Mutating a minibinder against a bacterial nucleotidyltransferase domain

The target was a bacterial polymerase beta nucleotidyltransferase domain-containing protein.

Target sequence: MSPELLESIVKRIVDGYNPDKIILFGSYAYGTPTEDSDLDLFIVKDDNRKSMDRFCEVMKILRDVKGVSIEPLVFTNEELKKRVGLEDDFILEIMNRGKVMCERSPGALHPG

Starting binder sequence: MSFKGKSLSKEEFESLRDLFYYQMSSQMGDYLAEYIDKGDYENLEIMAEAMGKYVYEDNIPEAIAILEKYADDEDVREVIEELKKRQ

All structures and binding changes below were computed, and none was checked by experiment.

The first mutant, N43P, altered a residue in the binder's second helix that lay against target C56 and hydrogen-bonded to target K60. Compared with the starting design, which served as the reference, it was predicted to impair binding. No reliable bound arrangement emerged. Proline cannot donate that hydrogen bond and may also have distorted the helix.

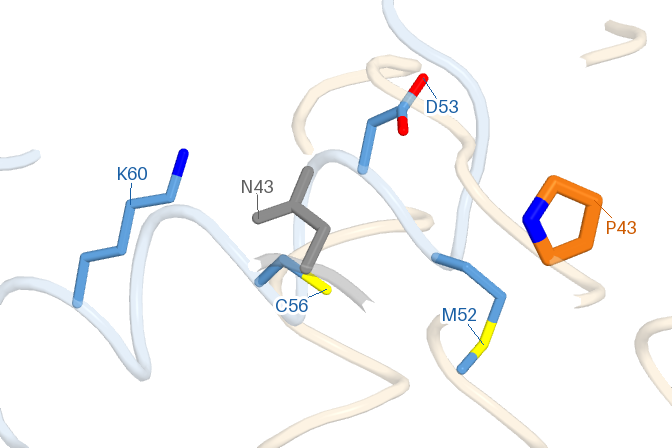
N43P laid onto the earlier design's pose near target M52, D53, C56 and K60, with the old side chain gray, the new one orange and target residues blue. These views use one predicted model apiece and draw its polar contacts as dashes; the discussion ignores those that don't recur across predictions.

Y21R replaced a first-helix tyrosine that touched target L73 and hydrogen-bonded to the backbone of P72. The swap was predicted to improve binding, and this mutant became the reference. R21 formed salt bridges with target D38 and E71, while binder F20 lost contact with target R83. A long, positive side chain probably suited this acidic patch.

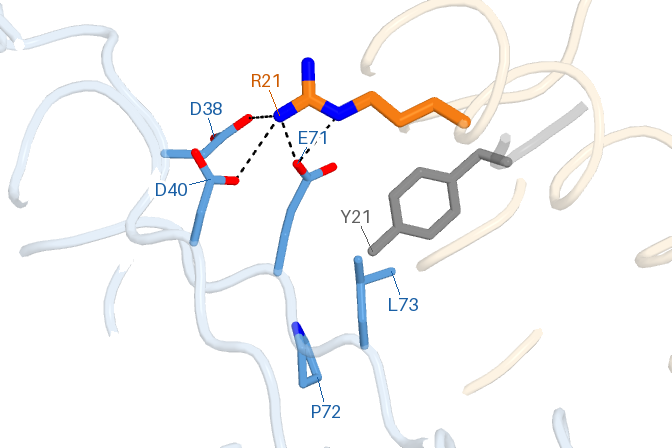
Y21R with target D38, D40, E71, P72 and L73.

Next came Y35H/I46L/K53N. Y35 had hydrogen-bonded to target D53 and touched C56, I46 had rested on target C56, M59 and K60, and K53 had hydrogen-bonded to target S69. Together the swaps were predicted to impair binding severely. The complex could not be modelled with confidence, and no single swap could be blamed.

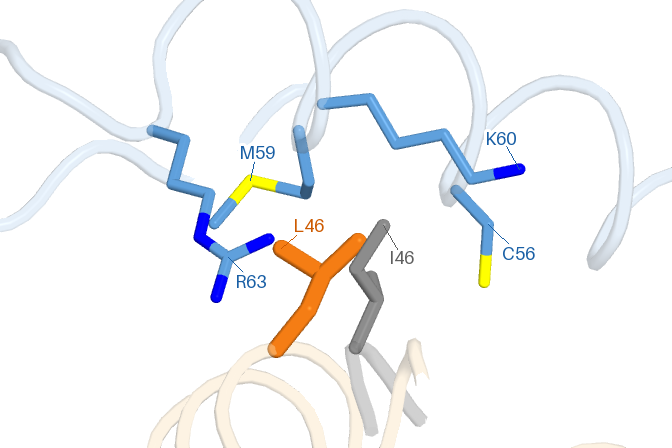
I46L with target C56, M59, K60 and R63.

R17Q changed a first-helix arginine that formed a salt bridge with target D40 and leaned on F90. Predicted binding improved, making this the new reference. Q17 hydrogen-bonded to target D40 and stayed against F90. Binder L8 gained a backbone hydrogen bond to target E93, while binder F3 lost one to target N96. A neutral polar group apparently sufficed here, though the contacts did not explain why it did better.

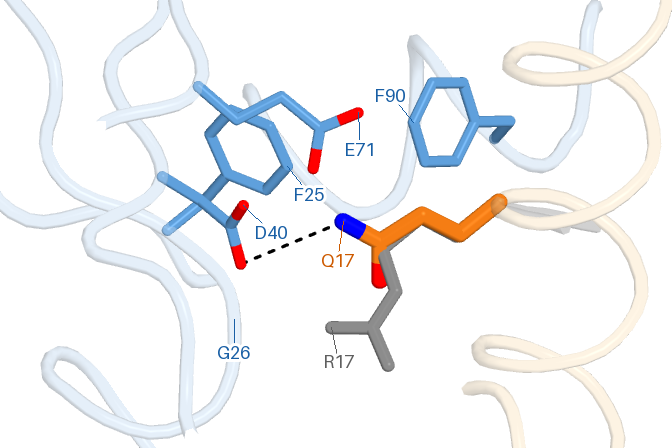
R17Q with target F25, G26, D40, E71 and F90.

K53R involved a second-helix lysine that by now only grazed target S69. Although it kept the charge, it was predicted to impair binding. R53 found no lasting partner, and the binder shifted, pulling its L8 away from target D89 and E93. Arginine's bulkier tip may have fitted poorly, but the local contacts gave little explanation.

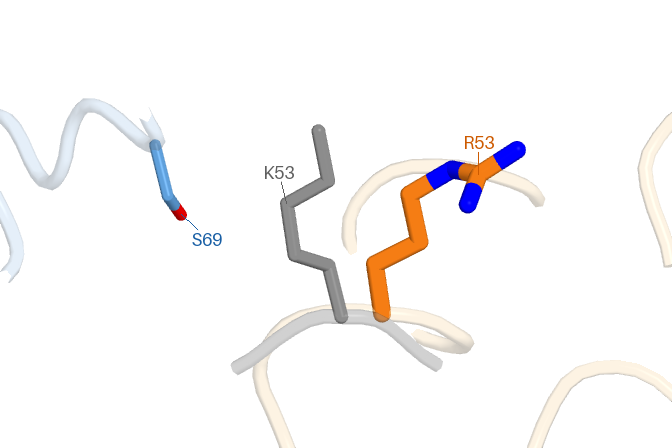
K53R with target S69.

In Y31L, the first-helix tyrosine being replaced had lain against target K50 and M52. A large impairment of binding was predicted. L31 touched only M52, and the binder moved, its F20 meeting target M52 and F55 as its L8 lost its partners. The ring's reach and breadth probably helped hold the binder in position.

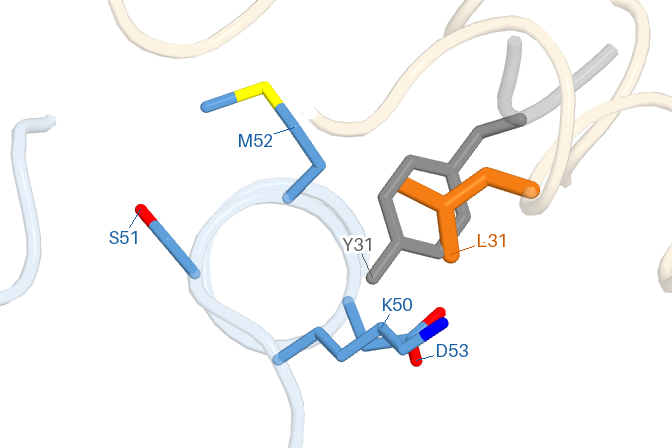
Y31L with target K50, S51, M52 and D53.

E45S/K53R/E62D combined swaps at E45, which formed a salt bridge with target R63, at K53, which brushed target S69, and at E62, in the third helix and away from the target. This mutant was also predicted to impair binding. S45 scarcely reached target R63, R53 only skimmed target M59 and S69, and D62 had no stable contact. The result agreed with that of K53R alone, although the other swaps could have contributed.

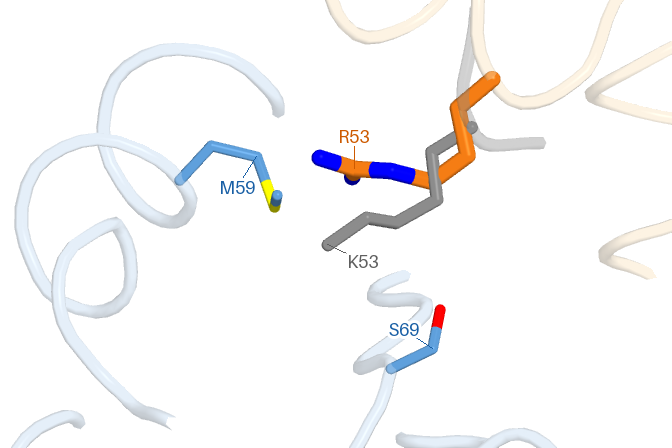
K53R with target M59 and S69.

F13I changed a first-helix phenylalanine nestled among target F25, Y30, F90, E93 and I94. It was predicted to impair binding greatly, and no dependable pose was found. Isoleucine is hydrophobic too, but its smaller, branched shape probably could not fill this largely aromatic pocket as a flat ring did.

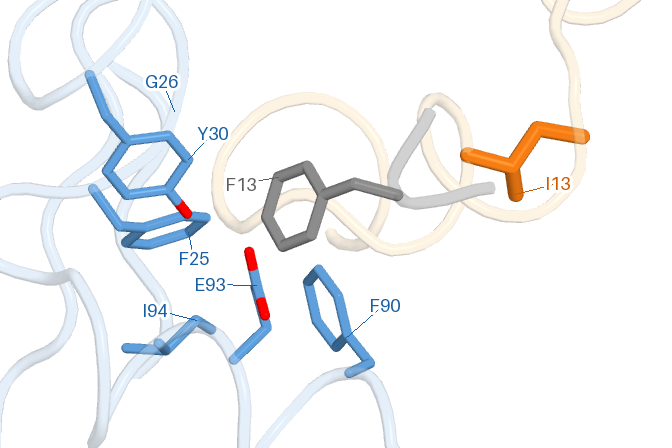
F13I laid onto the earlier design's pose, with target F25, G26, Y30, F90, E93 and I94.

M47V shortened a second-helix methionine that touched M52, F55 and C56 on a target helix. The prediction was for impaired binding. Of those partners V47 kept only M52, and the binder slid, again losing the contacts of its L8. Valine likely lacked the reach to span the patch.

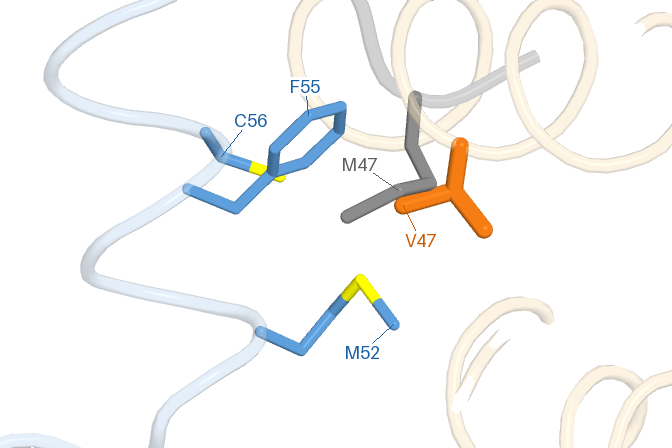
M47V with target M52, F55 and C56.

Q27G removed a first-helix side chain that rested on target M52. Binding was predicted to be sharply impaired, and the binder could not be placed reliably. Besides giving up that contact, glycine may have destabilized the helix that carried much of the interface.

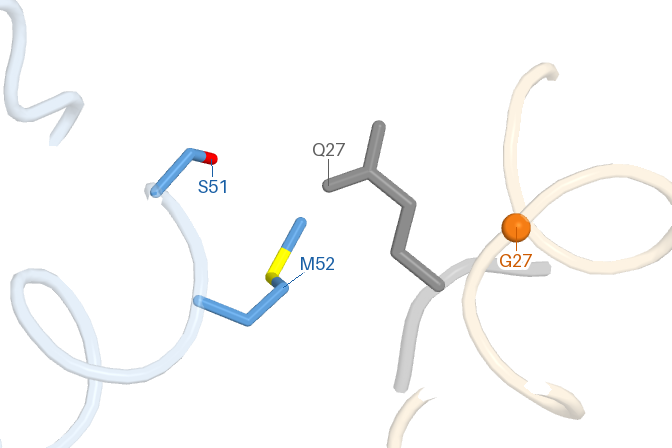
Q27G with target S51 and M52.

L8K put a charge into the loop before the first helix, where leucine lay against target D89 and E93 and made a backbone hydrogen bond to E93. The swap was predicted to impair binding. K8 merely brushed target L86, and in the shifted complex binder F13 left target F25, F90 and E93. Despite the acidic neighbors, this spot seemed to need nonpolar packing more than an opposite charge.

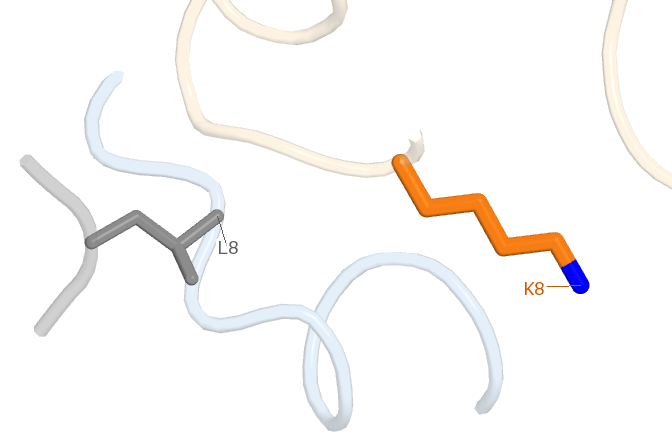
L8K with the old binder laid onto the new pose and no target residue near enough to be drawn.

F13A/M47F/Y54H altered F13 in its aromatic pocket, M47 on target M52, F55 and C56, and Y54, which touched target E71 and hydrogen-bonded to the backbone of I70. The combination was predicted to impair binding. The binder shifted, A13 had no steady partner, F47 missed target F55, and H54 kept target E71 without the hydrogen bond. Any of these losses could have mattered.

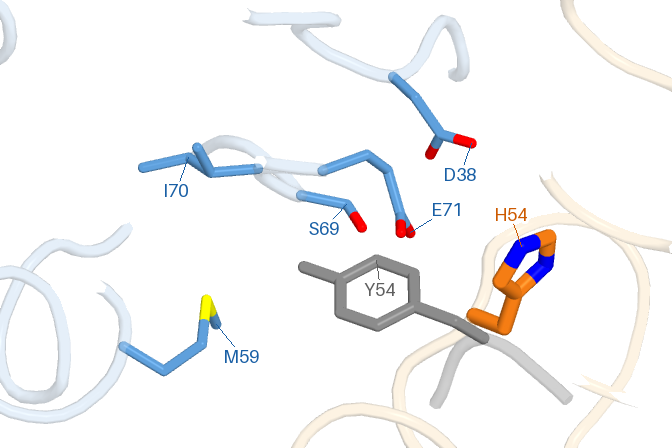
Y54H with target D38, M59, S69, I70 and E71.

M47L tried a similarly sized residue in place of the methionine on target M52, F55 and C56. It too was predicted to impair binding. L47 retained only M52, and the binder moved as its L8 came loose. With valine, phenylalanine and leucine all missing target F55, methionine's flexible, unbranched shape appeared to matter more than hydrophobicity alone.

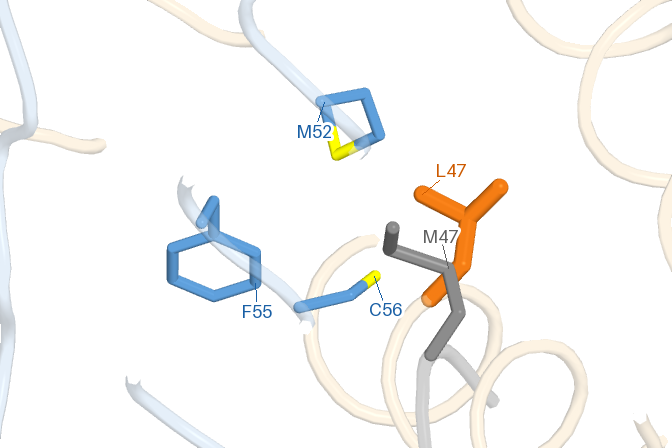
M47L with target M52, F55 and C56.

L19K/N43S/E45S changed L19, which had no steady target contact, N43, which touched target C56 and hydrogen-bonded to K60, and E45, the salt-bridge partner of target R63. This mutant was predicted to improve binding greatly and became the reference. S43 kept the asparagine's contacts, while K19 and S45 made no lasting ones. Elsewhere, binder M28 met target M52, binder Y31 met target D53, and the binder's own D40 formed a salt bridge with target K60, though L8 lost its backbone hydrogen bond. Smaller side chains may have let the helices settle more snugly, but no swap was tested alone, and E45S had also appeared in a poorer mutant.

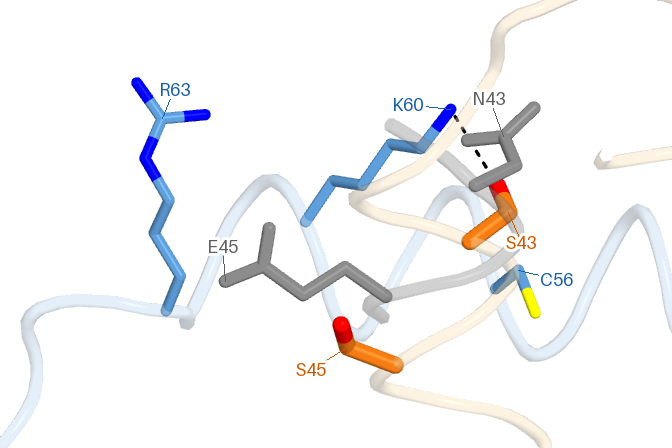
N43S and E45S with target C56, K60 and R63.

F13L/Q17R/R21Y paired a swap at F13, then touching target F25, F90, E93 and I94, with reversions at Q17, hydrogen-bonded to target D40, and R21, salt-bridged to target D38 and E71. A steep impairment of binding was predicted. L13 touched target F25, Y30 and F90 but lost E93 and I94. R17 formed salt bridges with target D38 and D40, and Y21 met target F55, L73 and the P72 backbone. The swaps could not be separated, but each went against an earlier preference, and the new contacts evidently did not compensate.

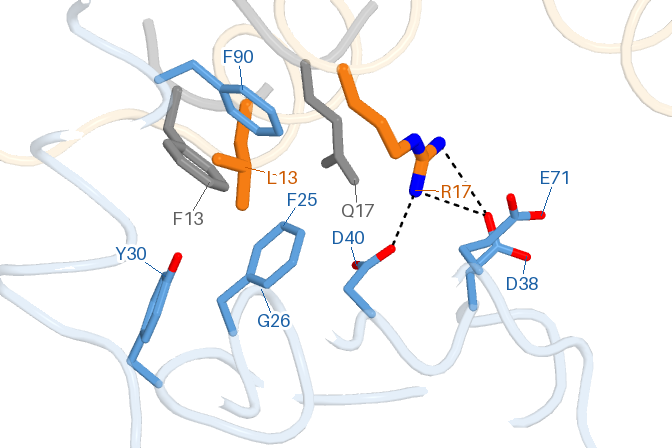
F13L and Q17R with target F25, G26, Y30, D38, D40, E71 and F90.

Y35E replaced the first-helix tyrosine that hydrogen-bonded to target D53 and touched C56. It was predicted to improve binding and was carried forward. E35 only grazed target K50. Binder M24 gained target F55 and binder Q27 gained target M52, while R21 lay closer against target E71 but lost D38, and binder M28 and Y31 lost target M52 and K50, respectively. The benefit may have come from this repacking, since the glutamate's own contact hardly explained it.

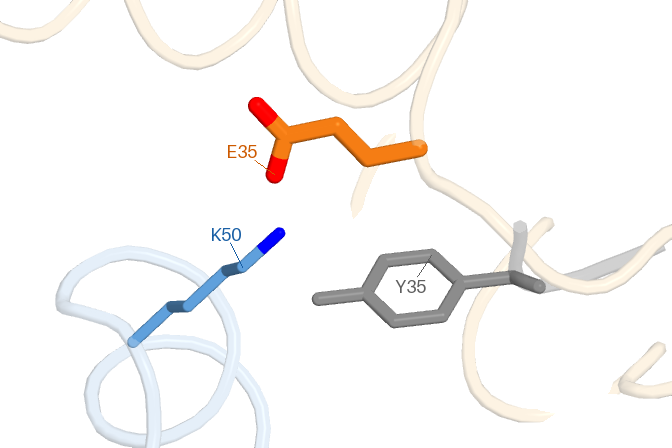
Y35E near target K50, with the old binder laid onto the new pose.

That mutant was the best overall. It carried R17Q/L19K/Y21R/Y35E/N43S/E45S, had a confidently modelled interface, and was predicted to improve binding greatly over the starting design.

Final binder sequence: MSFKGKSLSKEEFESLQDKFRYQMSSQMGDYLAEEIDKGDYESLSIMAEAMGKYVYEDNIPEAIAILEKYADDEDVREVIEELKKRQ

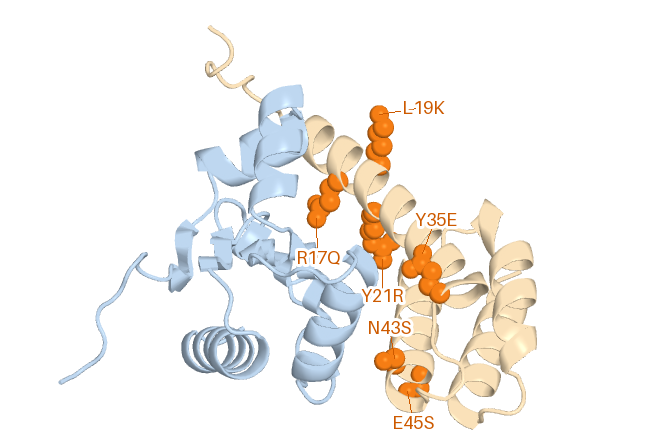
The whole final complex, with the target pale blue, the binder pale orange and side chains that differ from the start as orange spheres.

The predictions favored a binder that covered two hydrophobic areas of the target. Around target F25, F90 and I94, they favored phenylalanine at binder position 13, with leucine at 8 against neighboring D89 and E93. Binder L16 and F20 extended this surface, but were never varied. On the target helix bearing M52, F55 and C56, they favored flexible methionine at 47, tyrosine at 31 and glutamine over glycine at 27.

Among the polar positions, the preferred binder residues were arginine at 21 facing target E71, glutamine at 17 facing target D40, lysine at 53 near target S69, and glutamate over tyrosine at 35. Serines at 43 and 45, beside target K60 and R63, were favored as a set with lysine at 19. The changes to avoid were proline or glycine at the tested helical sites, smaller side chains at 13 or 31, branched ones at 47, lysine at 8 and arginine at 53.